# Editing a minibinder against a RelE family toxin

The target is a type II toxin-antitoxin system RelE family toxin from Nonomuraea glycinis.

Target sequence: MTLRTIIWEPPTHEIATQMPERVRRLLLTLVADLATGPIPPKDALSDAHIPEAYEIHTSQLTVKFTIYDDEVRVLVLRSNS

Starting binder sequence: NKKEKVEKKLKKYIKEIVKELKSGKGFLSDDDIIYLAFKIIEKLLPKDAEKYRPLIFKLIKEIVKEQ

Predicted structure:
């Protein structure tokens, strides 16, 4: 059983403390997927400038993450209630 | 017995997960850690998560308070 180290990029702290609980739980559910699941295909969500970097954009969250075998770095860019 | 074996297995997984989540210096409250740990268990041990949901929540809460 392998769990990636979750690293929260500093701007996330300010945004996450202002999240409604519902949005915060969506973020945590997403992070659980990233910490335990396969590395996403490069052509699905990747940033063209940084191949290991991905961006997810939903109505409630915009999240960048960088994912490797042993860690995932998470940066929340935007949250909506 | 069977319940004791399952509980021992779950405690082992939960302790490792909570240790990892707490090792990050972050903004996560105990409630956040409890929620995240449960979601991780749902991914890693989906059959146990479905079958033993109340036990898993109880163990996560206990272990988060201990650590």
């Amino acid at each position: 059983m392998t769990l990636r180290t979750i690293i929260w990029e500093p701007p996330t702290h300010e945004i996450a403390t202002q999240m409604p609980e519902r949005v915060r739980r969506l973020l945590l559910t997403l992070v659980a997927d990233l910490a335990t699941g396969p590395i996403p295909p490069k052509d699905a969500l990747s940033d063209a400038h940084i191949p290991e970097a991905y961006e997810i954009h939903t109505s409630q969250l915009t999240v960048k993450f960088t994912i490797y075998d042993d860690e995932v770095r998470v940066l929340v860019l935007r949250s909506n209630s | 017995n069977k319940k004791e074996k399952v509980e021992k297995k779950l405690k082992k997984y939960i302790k490792e997960i909570v240790k990892e989540l707490k090792s990050g210096k972050g903004f996560l409250s105990d409630d956040d850690i409890i929620y995240l740990a449960f979601k991780i268990i749902e991914k890693l041990l989906p059959k146990d998560a479905e079958k033993y949901r109340p036990l898993i929540f109880k163990l996560i809460k206990e272990i988060v308070k201990e650590q």

All structures and effects described here come from structure prediction rather than measurement, and real binding may differ.

## The binder's loop and second helix

The first variant is F27Y/L36V. The binder's Phe27, in the loop, touches the target's Trp8, Thr12, His13, Ala16 and Arg24, while its Leu36, in the second helix, meets the target's Leu28 and Ala32. Does this pair damage binding?

It does; predicted binding suffers. Tyr27 keeps only the target's His13, and Val36 only the target's Leu28. The binder's Lys25 gains backbone hydrogen bonds to the target's Ile6 and Trp8, but its Lys43 and Leu44 leave the target's Thr36. Lost packing probably outweighs the gains, though neither edit can be blamed alone.

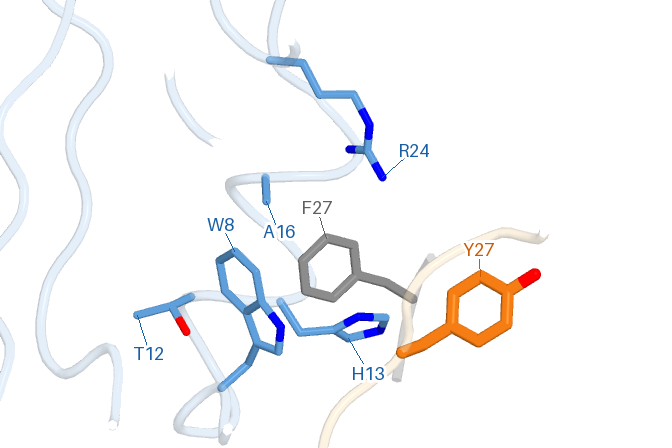
F27Y with the target's Trp8, Thr12, His13, Ala16 and Arg24, showing the old side chain in gray, the new one in orange and target residues in blue. Dashes in these pictures mark polar contacts in a single prediction; the description keeps to bonds found in a majority of the models.

The binder's Leu28, also in the loop, rests against the target's Trp8. How would you characterise the effect of L28W?

It is neutral: predicted binding is essentially unaltered. Tryptophan reaches the target's Trp8, His13, Ala16, Arg24 and Leu28, but the binder's Phe27 loses the target's Thr12 and Ala16. The neighbouring rings may compete for the same surface, so the starting design remains the running best.

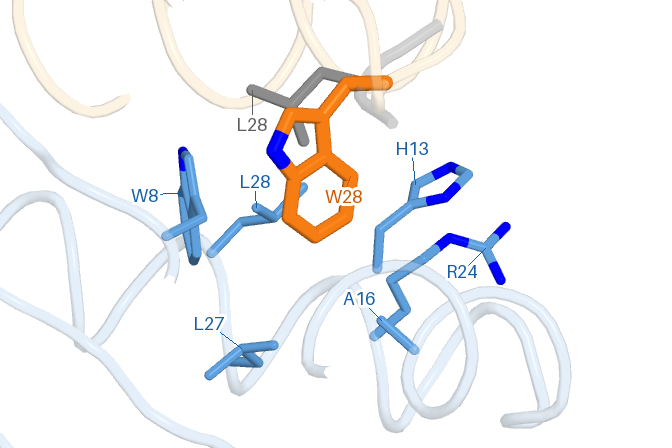
L28W with the target's Trp8, His13, Ala16, Arg24, Leu27 and Leu28.

L36F alone replaces the binder leucine that meets the target's Leu28 and Ala32. Would you regret ordering it?

No, it is predicted to improve binding. Phe36 keeps those partners and adds the target's Ile6, Trp8 and Val31, suggesting that the ring fills a hydrophobic patch spanning strand and helix. The binder's Leu28 shifts from the target's Trp8 to the target's Leu28, and its Glu20 trades a hydrogen bond with the target's Thr5 for one with the Ile6 backbone. This variant becomes the running best.

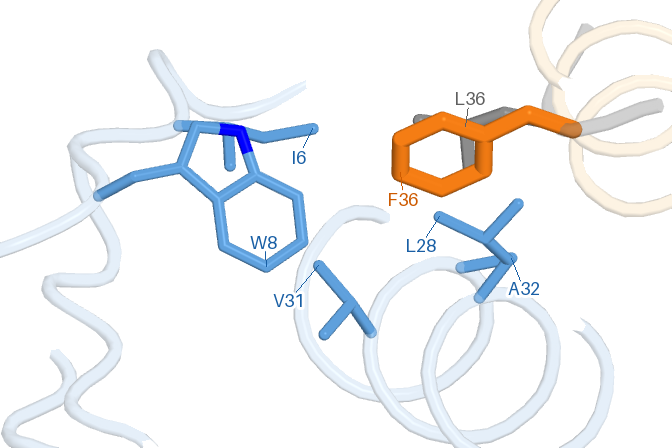
L36F with the target's Ile6, Trp8, Leu28, Val31 and Ala32.

In the running best, the binder's Leu28 lies against the target's Leu28. True or false: L28V would cost some binding?

True, binding is lost in the prediction. Valine only grazes the target's Arg24 and Leu28. Since tryptophan was tolerated here, the position seems to need at least leucine's reach. The edit is dropped.

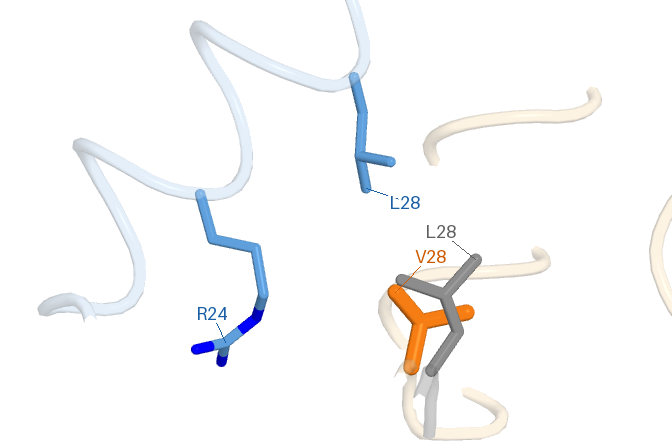
L28V with the target's Arg24 and Leu28.

The binder's Ile40, a helical turn beyond Phe36, contacts the target's Leu3 and Ala32. Does I40F harm binding?

It does; predicted binding suffers greatly. Phe40 keeps both partners and adds the target's Thr36, while the binder's Glu20 loses its hydrogen bond to the target's Ile6. These contacts do not explain so large a decline, though the ring may be too bulky for the space. Ile40 stays.

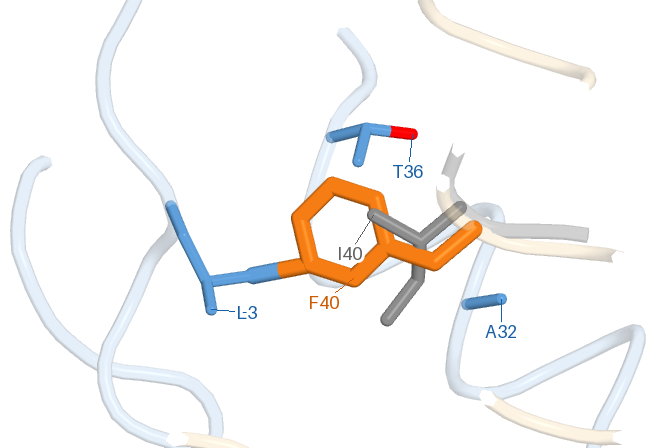
I40F with the target's Leu3, Ala32 and Thr36.

## Along the target's strand and helices

E20Q/G24T alters the binder's first helix. Glu20 touches the target's Leu3 and Thr5 and hydrogen bonds to the Ile6 backbone, while the binder's Gly24 has no steady contact. What is the effect on binding?

Neutral: computed binding hardly changes. Gln20 keeps the target's Leu3 and bonds to the Arg4 backbone instead, and Thr24 just brushes the target's Ile6. One hydrogen bond apparently substitutes for another, and the running best stands.

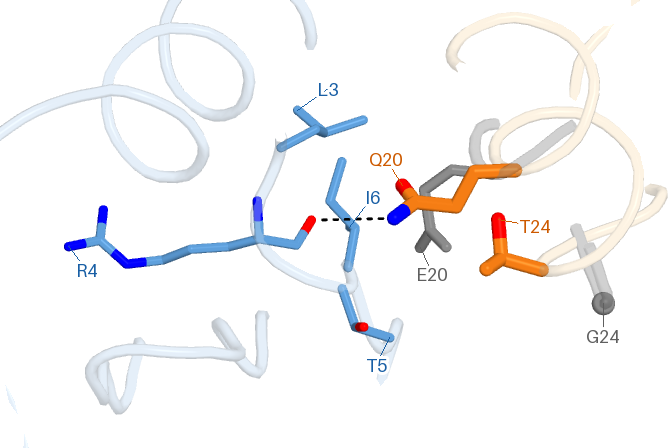
E20Q/G24T with the target's Leu3, Arg4, Thr5 and Ile6.

The binder's Asp32, in the second helix, forms salt bridges with the target's Arg24 and Arg25 and touches the target's Leu28. Is D32Q an order you would regret?

Probably; predicted binding gets much worse, and the binder has no reliable placement on the target. Glutamine is longer and uncharged. Because this is a lone edit, it suggests that a short acidic side chain beside those arginines anchors the complex.

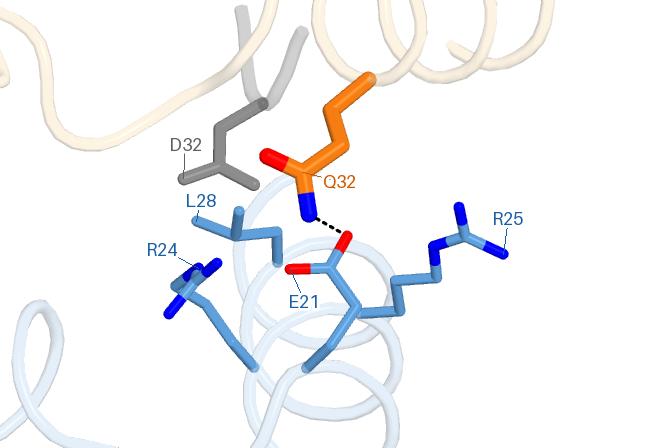
D32Q with the target's Glu21, Arg24, Arg25 and Leu28.

The binder's Tyr35 lies against the target's Arg25 and Leu28 and hydrogen bonds to Thr29, while the binder's Ile40 meets the target's Leu3 and Ala32. True or false: Y35D/I40Y would weaken binding?

True, much of the predicted binding is lost, and the docking becomes uncertain. Aspartate lacks tyrosine's broad face and reach, while Tyr40 puts a ring where phenylalanine already fared badly. Either edit could be responsible, and neither is kept.

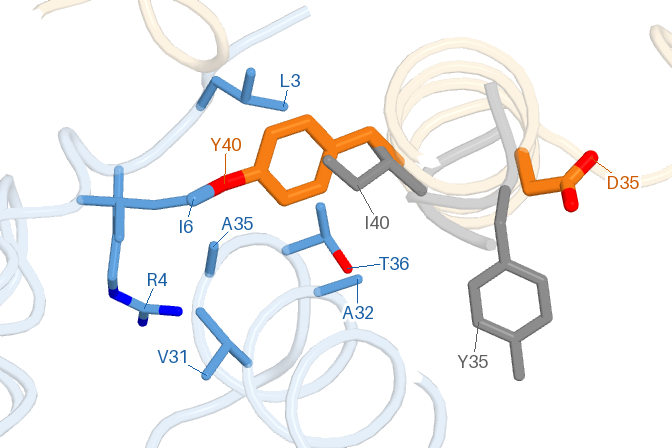
Y35D/I40Y with the target's Leu3, Arg4, Ile6, Val31, Ala32, Ala35 and Thr36.

The binder's Phe36 spans the target's Ile6, Trp8, Leu28, Val31 and Ala32. Does F36I damage binding?

It does; modelled binding declines. Isoleucine keeps the partners on the target's helix but misses its strand residues Ile6 and Trp8, and the binder's Leu28 loses its hold on the target's Leu28. Leucine and valine at position 36 also fell short of the strand, which supports the idea that phenylalanine's reach matters. Phe36 stays.

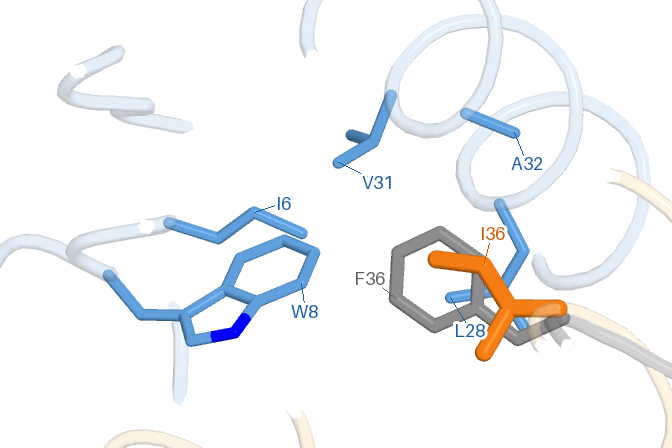
F36I with the target's Ile6, Trp8, Leu28, Val31 and Ala32.

## Around the target's Trp8 and arginines

In the running best, the binder's Phe27 touches the target's Trp8, His13 and Ala16, and the binder's Asp32 pairs with the target's Arg24 and Arg25. How does F27Q/D32L affect binding?

Very unfavourably: predicted binding falls sharply, with no trustworthy arrangement of the chains. A polar side chain replaces the ring, and a nonpolar one faces the arginines. Changing Asp32 was already enough for a large decline, so this says little about Gln27.

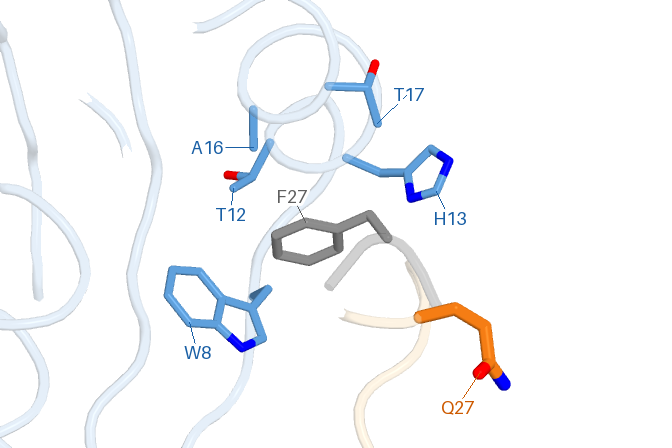
F27Q, with the variant overlaid on the earlier design's pose, beside the target's Trp8, Thr12, His13, Ala16 and Thr17.

F27H/D32Y puts a ring at each of those binder positions, facing the target's Trp8 and its arginines respectively. Would you regret ordering it?

Probably; computed binding is far worse, and the binder's position is again in doubt. Tyrosine can stack against arginine, but it is bulky and cannot form a salt bridge. That may be the cause, although histidine's share cannot be separated.

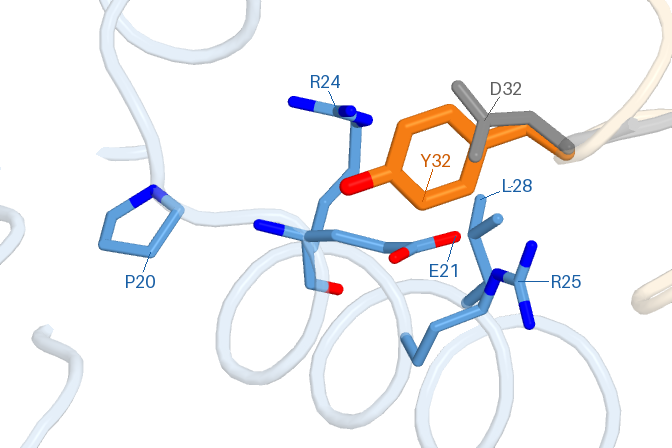
D32Y, with the variant overlaid on the earlier design's pose, beside the target's Pro20, Glu21, Arg24, Arg25 and Leu28.

F27L/D32P again replaces the binder's ring beside the target's Trp8 and its acid beside the arginines. True or false: this costs binding?

True, the predicted loss is large, and no dependable complex emerges. Proline removes the charge and may also distort the helix. Every Asp32 replacement tried lacks a negative charge, the simplest explanation for their shared result. The running best is unchanged.

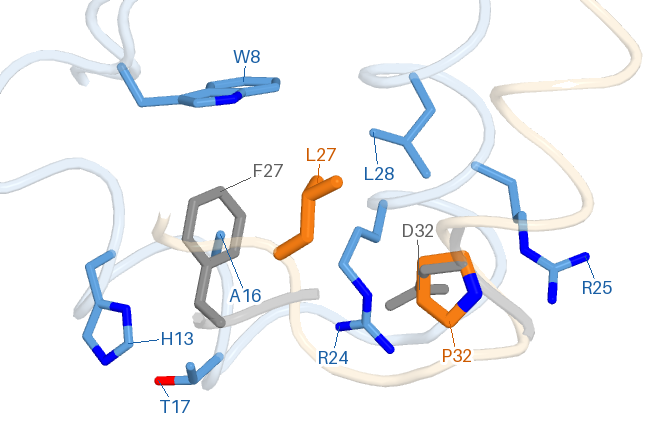
F27L/D32P, with the variant overlaid on the earlier design's pose, beside the target's Trp8, His13, Ala16, Thr17, Arg24, Arg25 and Leu28.

## The edges of the interface

E20K reverses the charge of the binder glutamate that touches the target's Leu3 and Thr5 and bonds to the Ile6 backbone. Does it damage binding?

It doesn't; predicted binding is stable. Lys20 leans on the target's Leu3 and hydrogen bonds to its backbone. Acidic, neutral and basic side chains all find a backbone partner here, so charge seems unimportant. With no gain, Glu20 stays.

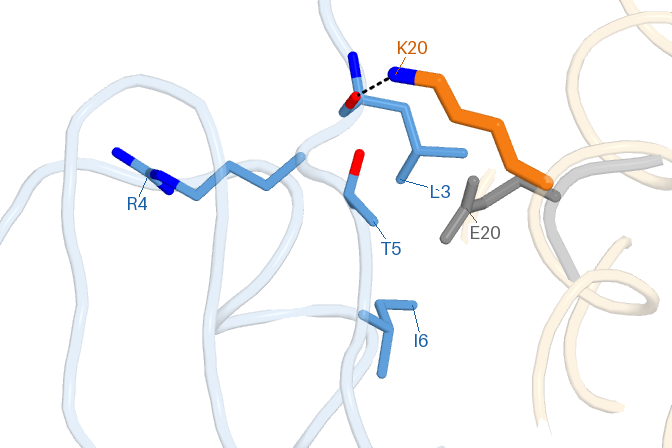
E20K with the target's Leu3, Arg4, Thr5 and Ile6.

The binder's Phe27 touches the target's Trp8, His13 and Ala16, and its Leu44, in the second helix, meets the target's Met1 and Thr36. How would you characterise F27L/L44E?

As strongly unfavourable: modelled binding is far weaker. Leu27 keeps only the target's His13, adding a backbone hydrogen bond to it. Glu44 hardly reaches the target's Thr2 and Thr36, and the binder's Lys43 slips off Thr36. Hydrophobic packing thins at both ends of the interface, so either edit may contribute, and both are dropped.

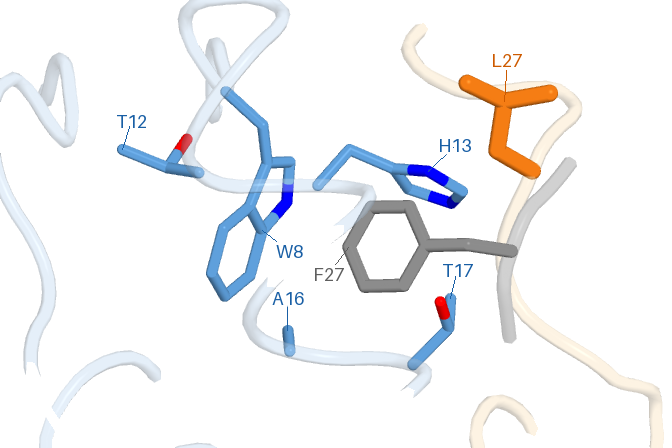
F27L with the target's Trp8, Thr12, His13, Ala16 and Thr17.

In the running best, the binder's loop residue Lys25 lies along the target's Ile6 and Trp8 and hydrogen bonds to the Ile6 backbone. Is K25S an order you would regret?

No, predicted binding improves. Ser25 gives up those interactions for a hydrogen bond to the target's Trp8, and the binder's Glu20 also loses its bond to Ile6. The contacts alone do not explain the gain, but a short polar side chain may cost less to hold in place than a flexible lysine. K25S joins L36F in the running best.

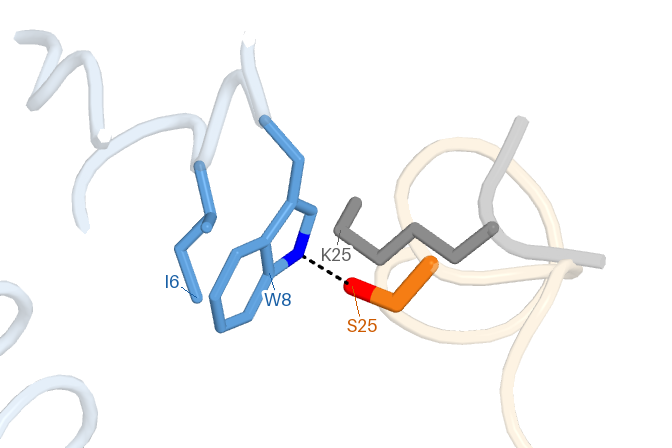
K25S with the target's Ile6 and Trp8.

The binder's Lys43, in the second helix, forms a salt bridge with the target's Asp33 and touches Thr36, while the binder's terminal Gln67 has no steady contact. True or false: K43N/Q67L would cost binding?

False; the design gains binding in the prediction. Asn43 hydrogen bonds to the target's Asp33 and Thr36 while still resting against Thr36, and Leu67 finds no regular partner. The compact amide is the more obvious explanation, but no variant separates the edits. Both are carried forward.

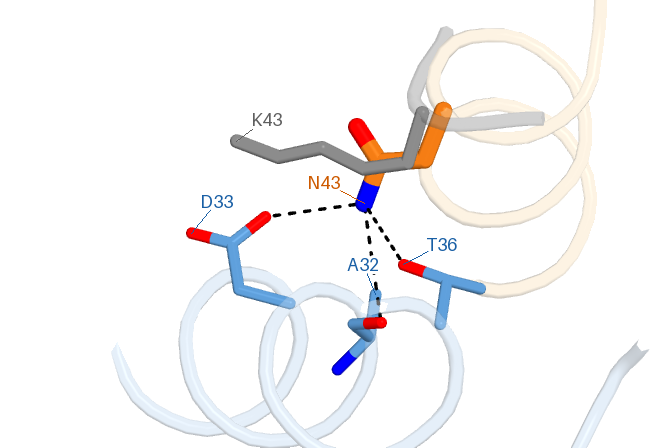
K43N with the target's Ala32, Asp33 and Thr36.

## What this target wants from a binder

The overall best design carries K25S/L36F/K43N/Q67L. Its interface is confidently modelled, and its predicted binding is far better than the starting design's.

Final binder sequence: NKKEKVEKKLKKYIKEIVKELKSGSGFLSDDDIIYFAFKIIENLLPKDAEKYRPLIFKLIKEIVKEL

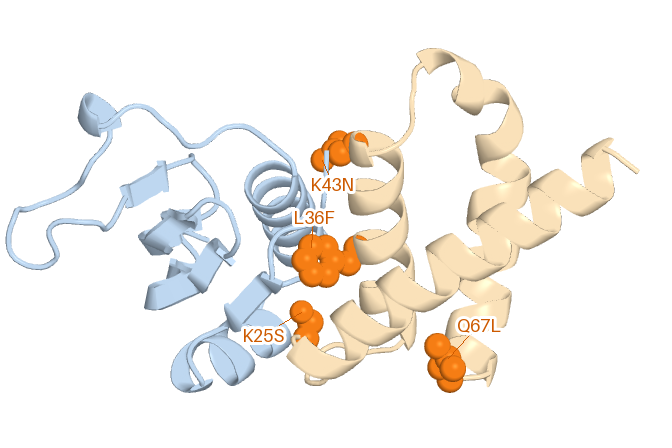
The whole final complex, with the target pale blue, the binder pale orange and the side chains that differ from the start as orange spheres.

The predictions favor an interface carried by the binder's second helix and the loop before it. At its centre they favor phenylalanine at binder position 36, bridging the target's Ile6 and Trp8 to its Leu28, Val31 and Ala32. They also favor aspartate at position 32, facing the target's Arg24 and Arg25, and isoleucine at position 40, against the target's Leu3 and Ala32. Position 28 appears to need a hydrophobic side chain with at least leucine's reach.

The binder's Phe27, Tyr35 and Leu44 look worth keeping, though each was changed only alongside another edit. At the edges, the predictions favor short hydrogen-bonding side chains: serine at position 25 for the target's Trp8 and, less certainly, asparagine at position 43 for the target's Asp33 and Thr36. Binder position 20 tolerates either charge.

The predictions argue against removing the acid at binder position 32, placing an aromatic ring at position 40, or shrinking the side chains at positions 28 and 36.